# Nanobody design against a PTS EIIB type-2 domain-containing protein

The target was a PTS EIIB type-2 domain-containing protein from Gammaproteobacteria.

Target sequence: MMKGLIVCRTGMGSSLMLKIKAQKIIDKHGWDIELEHDVLSGLATWQGIDFVLTMRDLTDEIEAAGFKAIGITDLMNSEEMETALISVIQGN

Starting nanobody, numbered sequentially along the chain: QVQLQESGGGLVQAGGSLRLSCVASGRIDDEWDDVWFRQAPGKERKFVAAIIDGRTFYAESVKGRFTISRDNAKNTVHLQMNSLKPEDTAVYYCHSDRDDTYDSYWGKGTQVTVSS

In silico complex, binder last:
């Protein structure tokens, strides 16, 4: 079981929407990934997170906070998101 | 090939209402996720509202004021915008996708301008 956190800079609605789209991909593949979502300001409260899925412009800030960041450029690109999740599953 | 066309934008006074429509041509079923985004001058494109697997989601800045809906018979997605504020001024874009085929389409946008 891997634990992922979805983070956007603002707006819990944006993080939730992205989590829902990522969850659809996870379910399609049957991967053993548990997802949560939060805003960037909540990041420091999380423990036991294996990766953070986020927009690419946030990856440096999230890595500086001590988390593994996977950045995407277009939150509506399902192929990009699927590729990012495959990378997580394969340990990259 | 799916094409999306937004309409219903315009100039409106603060406190007013507008109803945006996004007509999708070439769509043959209702297995699509639909999202509205907006982009103010010099800013990044931002999420506004979505219908994903029949559930609706809203950015916090628009909750209680905006309503997304879909009319499958007309292949049209609507954004009802009430209690408009100058901060809502932007080009509004609709987007449709489906994960099983990686199909993804953007509309060309419609301008909404809210004057004080």
């Amino acid at each position: 079981m891997m634990k992922g956190l979805i983070v956007c800079r603002t707006g819990m609605g944006s993080s939730l929407m992205l989590k829902i789209k990522a969850q659809k991909i996870i379910d399609k593949h049957g991967w053993d990934i548990e997802l949560e979502h939060d805003v960037l300001s909540g990041l420091a409260t999380w423990q036991g997170i294996d990766f953070v899925l986020t927009m690419r412009d946030l990856t440096d800030e999230i890595e500086a906070a001590g988390f593994k960041a996977i950045g995407i450029t277009d939150l509506m690109n399902s192929e990009e998101m699927e590729t990012a999740l495959i990378s997580v599953i394969q340990g990259n | 090939q799916v094409q999306l066309q937004e309409s219903g934008g315009g100039l409106v006074q603060a406190g007013g209402s507008l109803r945006l429509s996004c007509v999708a041509s070439g769509r043959i079923d209702d297995e699509w996720d639909d999202v509205w985004f907006r982009q103010a001058p010099g800013k990044e494109r931002k999420f506004v509202a979505a219908i994903i697997d029949g559930r609706t989601f809203y950015a916090e800045s628009v909750k209680g004021r905006f309503t997304i809906s879909r009319d499958n018979a007309k292949n049209t997605v609507h954004l009802q915008m009430n209690s408009l504020k100058p901060e809502d001024t932007a080009v509004y874009y609709c987007h449709s996708d489906r994960d099983d085929t990686y199909d993804s389409y953007w509309g060309k946008g419609t301008q909404v301008t809210v004057s004080s």

All structures and effects on binding were computed, so they are plausible estimates rather than measurements.

## Ile52→Val + Phe57→Val

In the binder's CDR2, Ile52 rested on target Met17, Ile20 and Lys21, and Phe57 on target Leu16 and Ile20. With valine at both positions, predicted binding was stronger, and this candidate became the parent for further replacements.

Val52 kept the same partners, while Val57 met target Gly13, Leu16 and Met17. Binder Arg55 gained contact with target Ile20, although Asp53 lost its salt bridge to target Lys24. Smaller hydrophobic side chains may have seated the loop better against this helix.

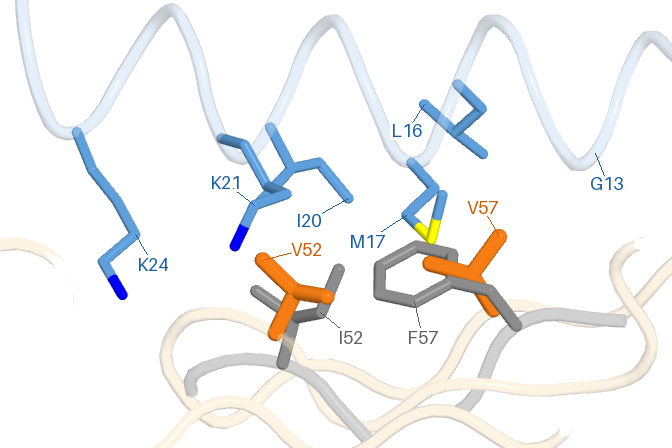
Ile52→Val + Phe57→Val beside target Leu16, Met17, Ile20 and Lys21, with old side chains gray, new ones orange and target residues blue. Each close-up shows one of several predicted models, with close polar atoms joined by dashes; some don't hold up in repeat predictions, and the text doesn't count them.

## Asp33→Glu + His95→Gly

Binder Asp33 formed salt bridges with target Lys21 and Lys24, and His95 lay against target Met76. The modelled interface deteriorated sharply, leaving no reliable pose. Glycine presumably gave up the methionine packing, while the longer acid may have misplaced its charge.

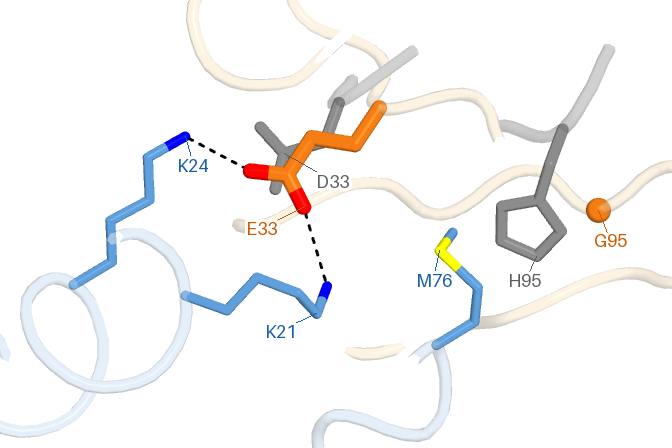
Asp33→Glu + His95→Gly with target Lys21, Lys24 and Met76.

## Ala50→Trp + Asp53→Lys

The parent's Ala50 touched target Met17, and its Asp53 touched target Lys24. Predicted affinity fell. The nanobody could not be placed with confidence, perhaps because tryptophan crowded the methionine or the two lysines repelled each other.

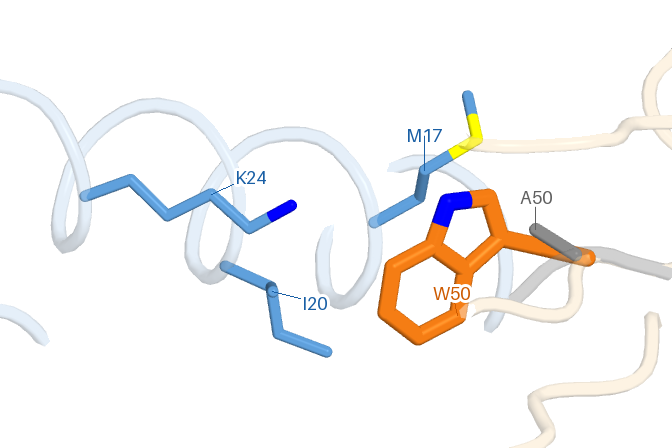
Ala50→Trp with target Met17, Ile20 and Lys24.

## Arg55→Ala + His95→Phe

Arg55 leaned on target Ile20, and His95 on target Met76. Replacing both weakened predicted binding. Ala55 had no lasting contact, and although Phe95 still reached target Met76, binder Val35 no longer did. Lost packing at either site could explain the decline.

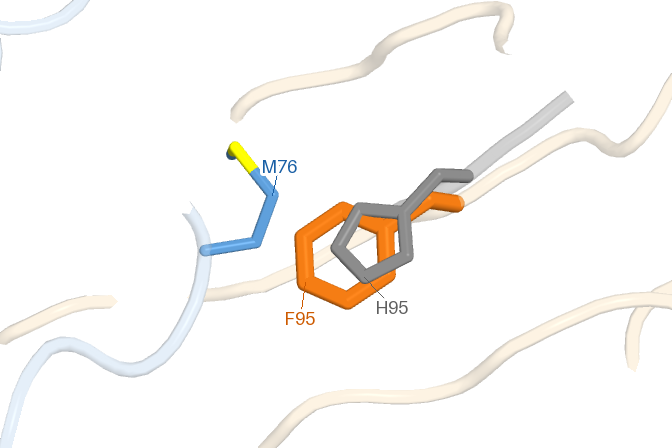
His95→Phe beside target Met76.

## Tyr58→Asp + Tyr102→Asn

Binder Tyr58 only grazed target Gly13, whereas Tyr102 lay across target Ser78 and Glu79 and hydrogen-bonded to Glu82. Predicted affinity fell steeply, and no dependable pose emerged. Asparagine was probably too small to cover the same surface, though the new charge at 58 could also have mattered.

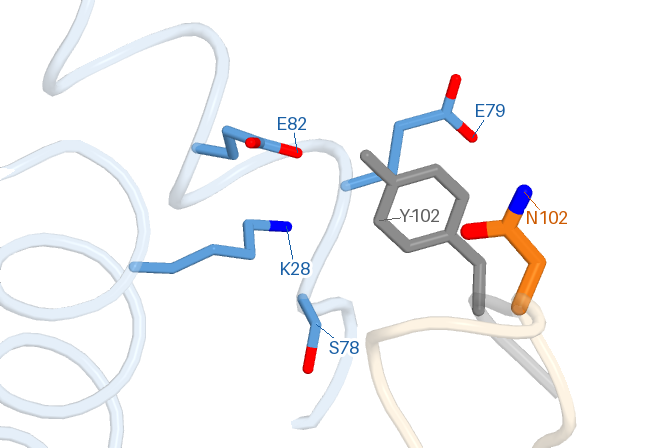
Tyr102→Asn laid onto the parent's pose, near target Ser78, Glu79 and Glu82.

## Asp33→Leu + Tyr102→Phe

This candidate removed the carboxylate that paired with target Lys21 and Lys24 and the hydroxyl that bonded to target Glu82. Predicted binding was much weaker, with the nanobody's position uncertain. These charged target residues likely needed polar partners as well as a similar shape.

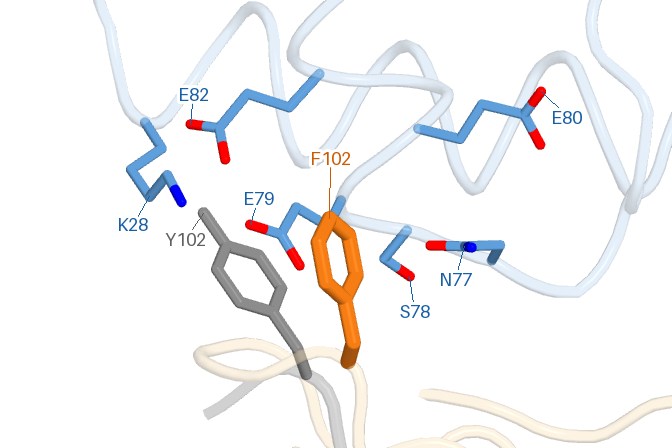
Tyr102→Phe laid onto the parent's pose, near target Lys28, Ser78, Glu79 and Glu82.

## Arg55→Tyr + Val57→Glu

Arg55 contacted target Ile20, while Val57 covered target Gly13, Leu16 and Met17. The modelled interface deteriorated badly. No trustworthy pose remained, but placing glutamate against a nonpolar patch was a plausible cost.

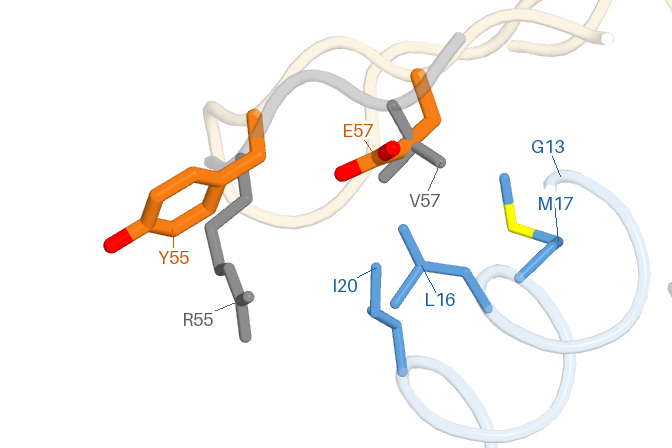
Arg55→Tyr + Val57→Glu with target Gly13, Leu16, Met17 and Ile20.

## Asp33→Asn + Val35→Trp

In the parent, Asp33 bridged target Lys21 and Lys24, and Val35 sat against target Met17 and Met76. A large fall in predicted affinity followed, without a well-defined complex. Asparagine could not form salt bridges, and tryptophan may have been too bulky beside the methionines.

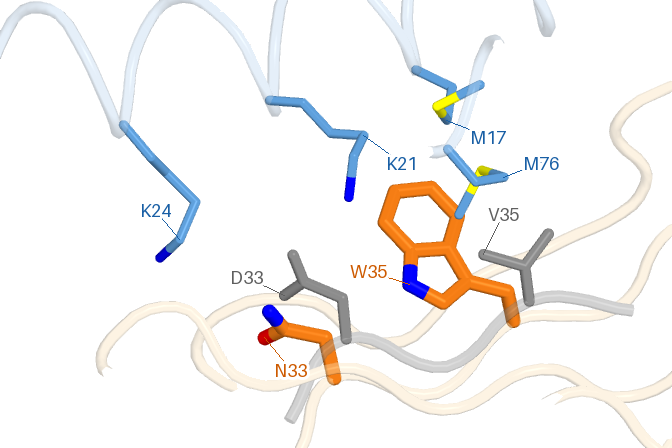
Asp33→Asn + Val35→Trp with target Met17, Lys21, Lys24 and Met76.

## Asp99→Trp + Asp103→Glu

In CDR3, Asp99 made a salt bridge to target Lys24 and a hydrogen bond to target Ser78, while Asp103 had no consistent partner. Predicted binding became much stronger, making this candidate the new parent.

Trp99 spread over target Lys24, Ile25 and Lys28, although binder Tyr102 lost contact with target Ser78. The indole probably suited the nonpolar surface formed by isoleucine and the lysines' hydrocarbon stems. Glu103 still lacked a steady contact, but neither replacement was tried alone.

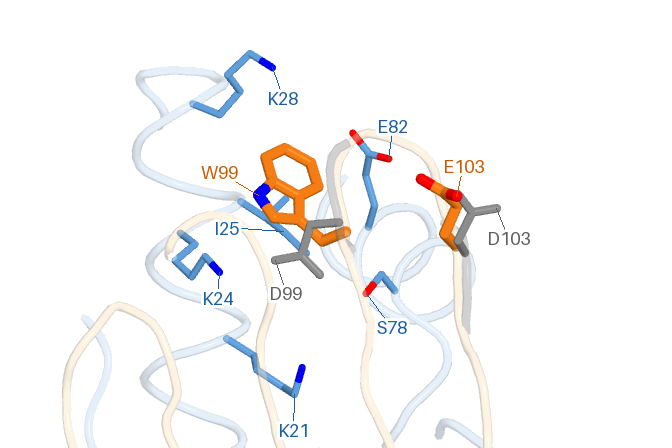
Asp99→Trp + Asp103→Glu with target Lys24, Ile25, Lys28 and Ser78.

## Tyr58→Phe + Asp97→Glu

Tyr58 brushed target Gly13, and Asp97 held a salt bridge to target Lys21 and a hydrogen bond to target Ser78. The modelled interface improved, and both replacements were carried into the parent.

The new residues kept the same contacts, so the differences lay elsewhere. Binder Asp100 gained a backbone hydrogen bond with target Lys28, and Tyr102 settled onto target Ile25 and Ser78. Meanwhile, Ala50 left target Met17 and Trp99 left target Ile25. The longer acid may have let CDR3 rearrange while preserving its salt bridge.

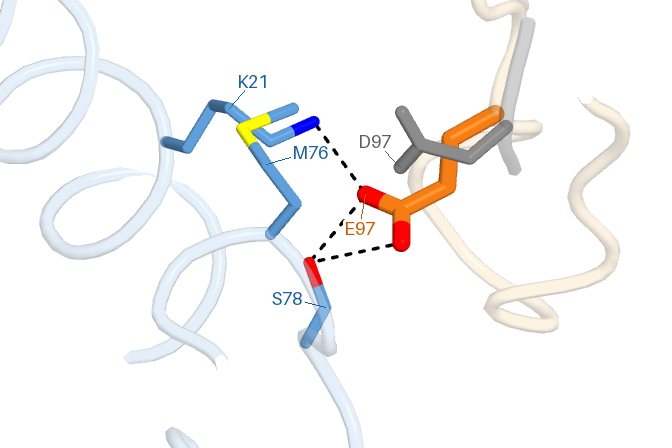
Asp97→Glu with target Lys21, Met76 and Ser78.

## Val57→Tyr + Glu97→Ser

Val57 now touched target Gly13 and Leu16, while Glu97 engaged target Lys21 and Ser78. Predicted affinity fell markedly. The pose shifted, with Tyr57 on target Ile20 and binder Val52 off target Met17 and Lys21. Ser97 offered that lysine only a hydrogen bond. Added bulk and lost charge probably outweighed new contacts elsewhere.

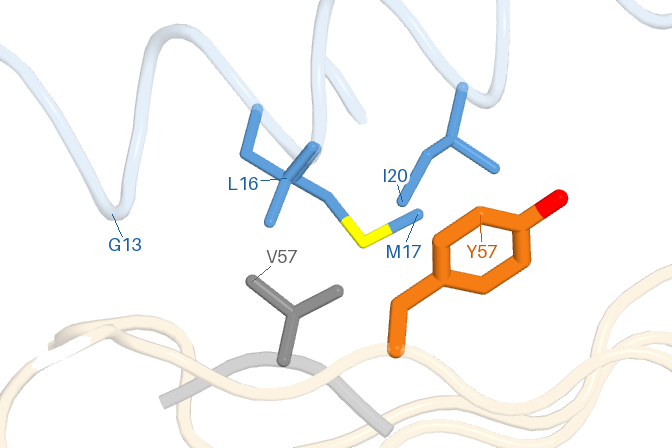
Val57→Tyr with target Gly13, Leu16, Met17 and Ile20.

## Asp53→Pro + Glu97→Tyr

Asp53 rested against target Lys24, and Glu97 bonded to target Lys21 and Ser78. This candidate had far weaker predicted binding and no convincing pose. Tyrosine could not replace the salt bridge, and proline may have constrained CDR2 unfavorably.

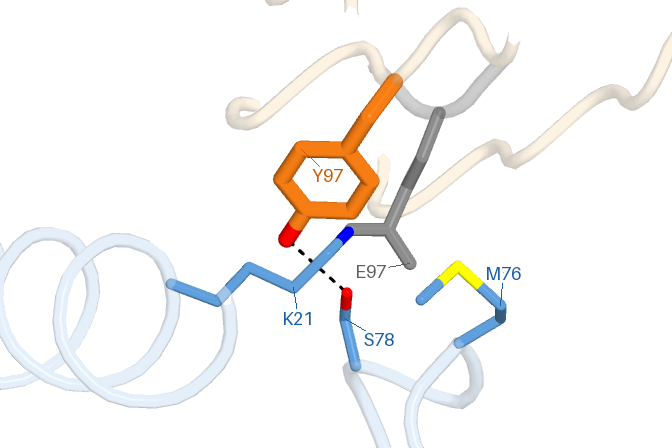
Glu97→Tyr with target Lys21, Met76 and Ser78.

## Val57→Phe + Asp100→Tyr

Val57 sat on target Gly13 and Leu16, and Asp100 shared a backbone hydrogen bond with target Lys28. The modelled interface deteriorated greatly.

Phe57 met target Leu16, Met17 and Ile20, while Tyr100 hardly reached target Lys28. Binder Glu60 lost its packing against target Met12 and its hydrogen bond to the Gly13 backbone, and Tyr102 left target Ile25. The rings may have disturbed both ends of the interface.

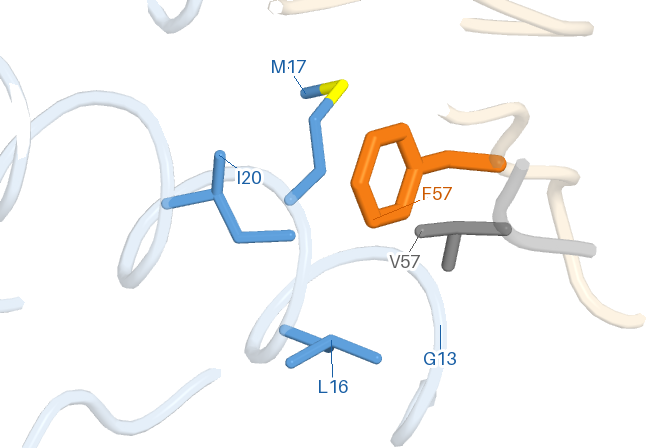
Val57→Phe with target Gly13, Leu16, Met17 and Ile20.

## Asp53→Pro + Asp100→Ser

These binder aspartates contacted target Lys24 and Lys28, respectively. Without them, predicted affinity fell a long way. Both replacements merely skimmed their lysines, binder Asp33 lost its bridge to target Lys21, and Val35 and Val52 came off target Met17. A change in loop shape may have spread to these central contacts.

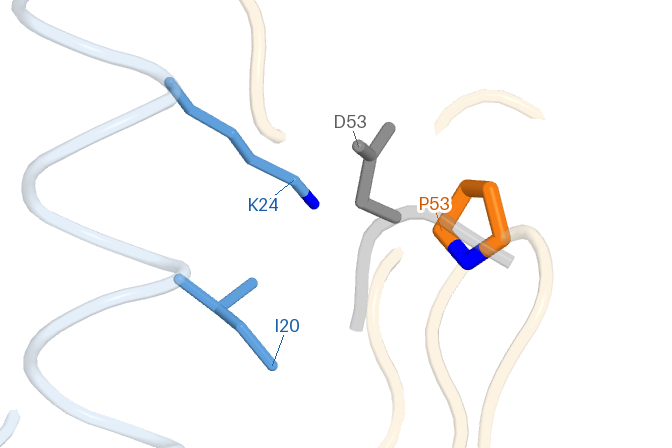
Asp53→Pro with target Ile20 and Lys24.

## Arg55→Tyr + Tyr102→Glu

Arg55 touched target Ile20. Binder Tyr102 covered target Ile25, Ser78, Glu79 and Glu82, hydrogen-bonding to Lys28 and Glu82. Predicted binding was far weaker, and the pose was unresolved. Glutamate likely sacrificed the ring's packing while repelling the target's two acids, though Tyr55 may have contributed.

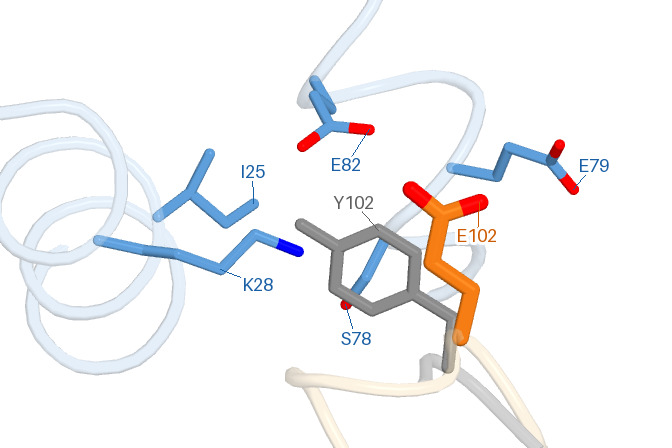
Tyr102→Glu laid onto the parent's pose, near target Ile25, Lys28, Glu79 and Glu82.

## Asp33→Gly + Val57→Ala

Asp33 paired with target Lys21 and Lys24, and Val57 met target Gly13 and Leu16. Trimming both made the modelled interface deteriorate severely. Gly33 made no stable contact, while Ala57 touched target Leu16 and Met17. Binder Asp53 picked up a salt bridge to target Lys24, apparently too little to offset the two lost.

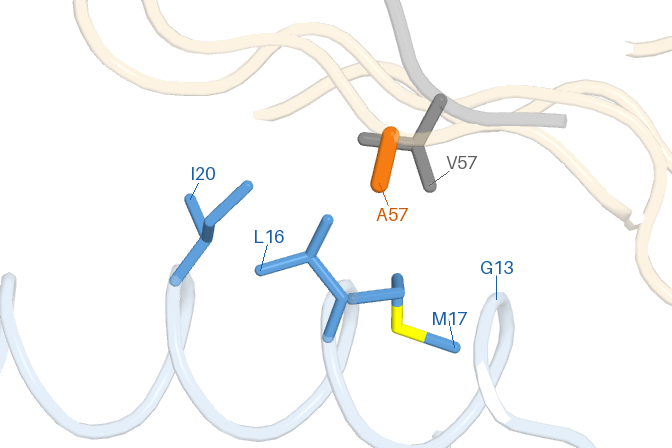
Val57→Ala with target Gly13, Leu16, Met17 and Ile20.

## Val52→Glu + Glu97→Gln

Val52 lay on target Met17, Ile20 and Lys21, and Glu97 bonded to target Lys21 and Ser78. Predicted affinity fell sharply. Glu52 formed a salt bridge with that lysine, but binder Asp33 lost its own, and Gln97 made only hydrogen bonds. The relocated charge seemed a poor substitute for the original pair of acids.

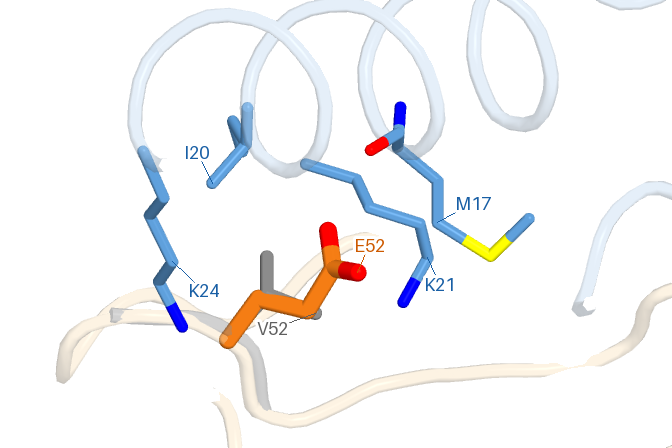
Val52→Glu with target Met17, Ile20, Lys21 and Lys24.

## Asp33→Glu + Asp53→Ser

Binder Asp33 reached both Lys21 and Lys24 of the target, and binder Asp53 touched the latter. The candidate's predicted binding was weaker. Ser53 kept its contact, but Glu33 bridged only Lys21, and binder Glu60 lost target Met12 and Gly13. Aspartate's shorter reach probably suited the two lysines better.

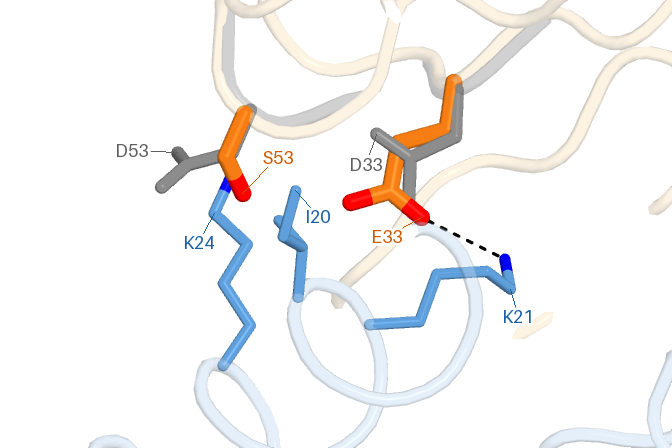
Asp33→Glu + Asp53→Ser with target Ile20, Lys21 and Lys24.

## The final design and what the predictions favored

The best design carried Ile52→Val + Phe57→Val + Tyr58→Phe + Asp97→Glu + Asp99→Trp + Asp103→Glu. Its interface was confidently modelled, and its predicted binding was much stronger than the starting nanobody's.

Final sequence: QVQLQESGGGLVQAGGSLRLSCVASGRIDDEWDDVWFRQAPGKERKFVAAIVDGRTVFAESVKGRFTISRDNAKNTVHLQMNSLKPEDTAVYYCHSERWDTYESYWGKGTQVTVSS

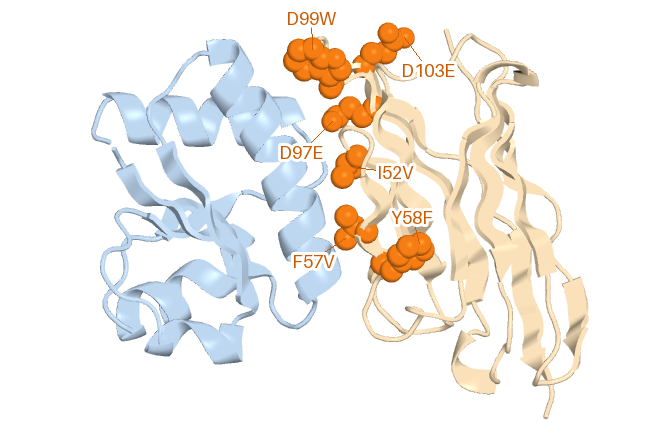
The final complex, with the target pale blue, the binder pale orange and side chains that differ from the start as orange spheres.

The predictions favored well-placed acids on the binder: Asp33 bridging target Lys21 and Lys24, and Glu97 engaging target Lys21 and Ser78. Along the target helix from Gly13 to Lys21, they favored compact valines at binder positions 35, 52 and 57, supported by Phe47, Arg55 and Glu60. Binder Val35, Phe37 and His95 covered target Met76. Large rings suited CDR3, with Trp99 on target Lys24 and Lys28, and Tyr102 combining broad packing with hydrogen bonds to target Lys28 and Glu82.

Because replacements came in pairs, preferences at single positions remained inferences. The predictions disfavored candidates that neutralized binder position 33 or 97, lengthened Asp33, put large rings at 35, 50 or 57, or added acids at 52 or 57. Those that replaced Asp53, Arg55, His95, Asp100 or Tyr102 also fared worse.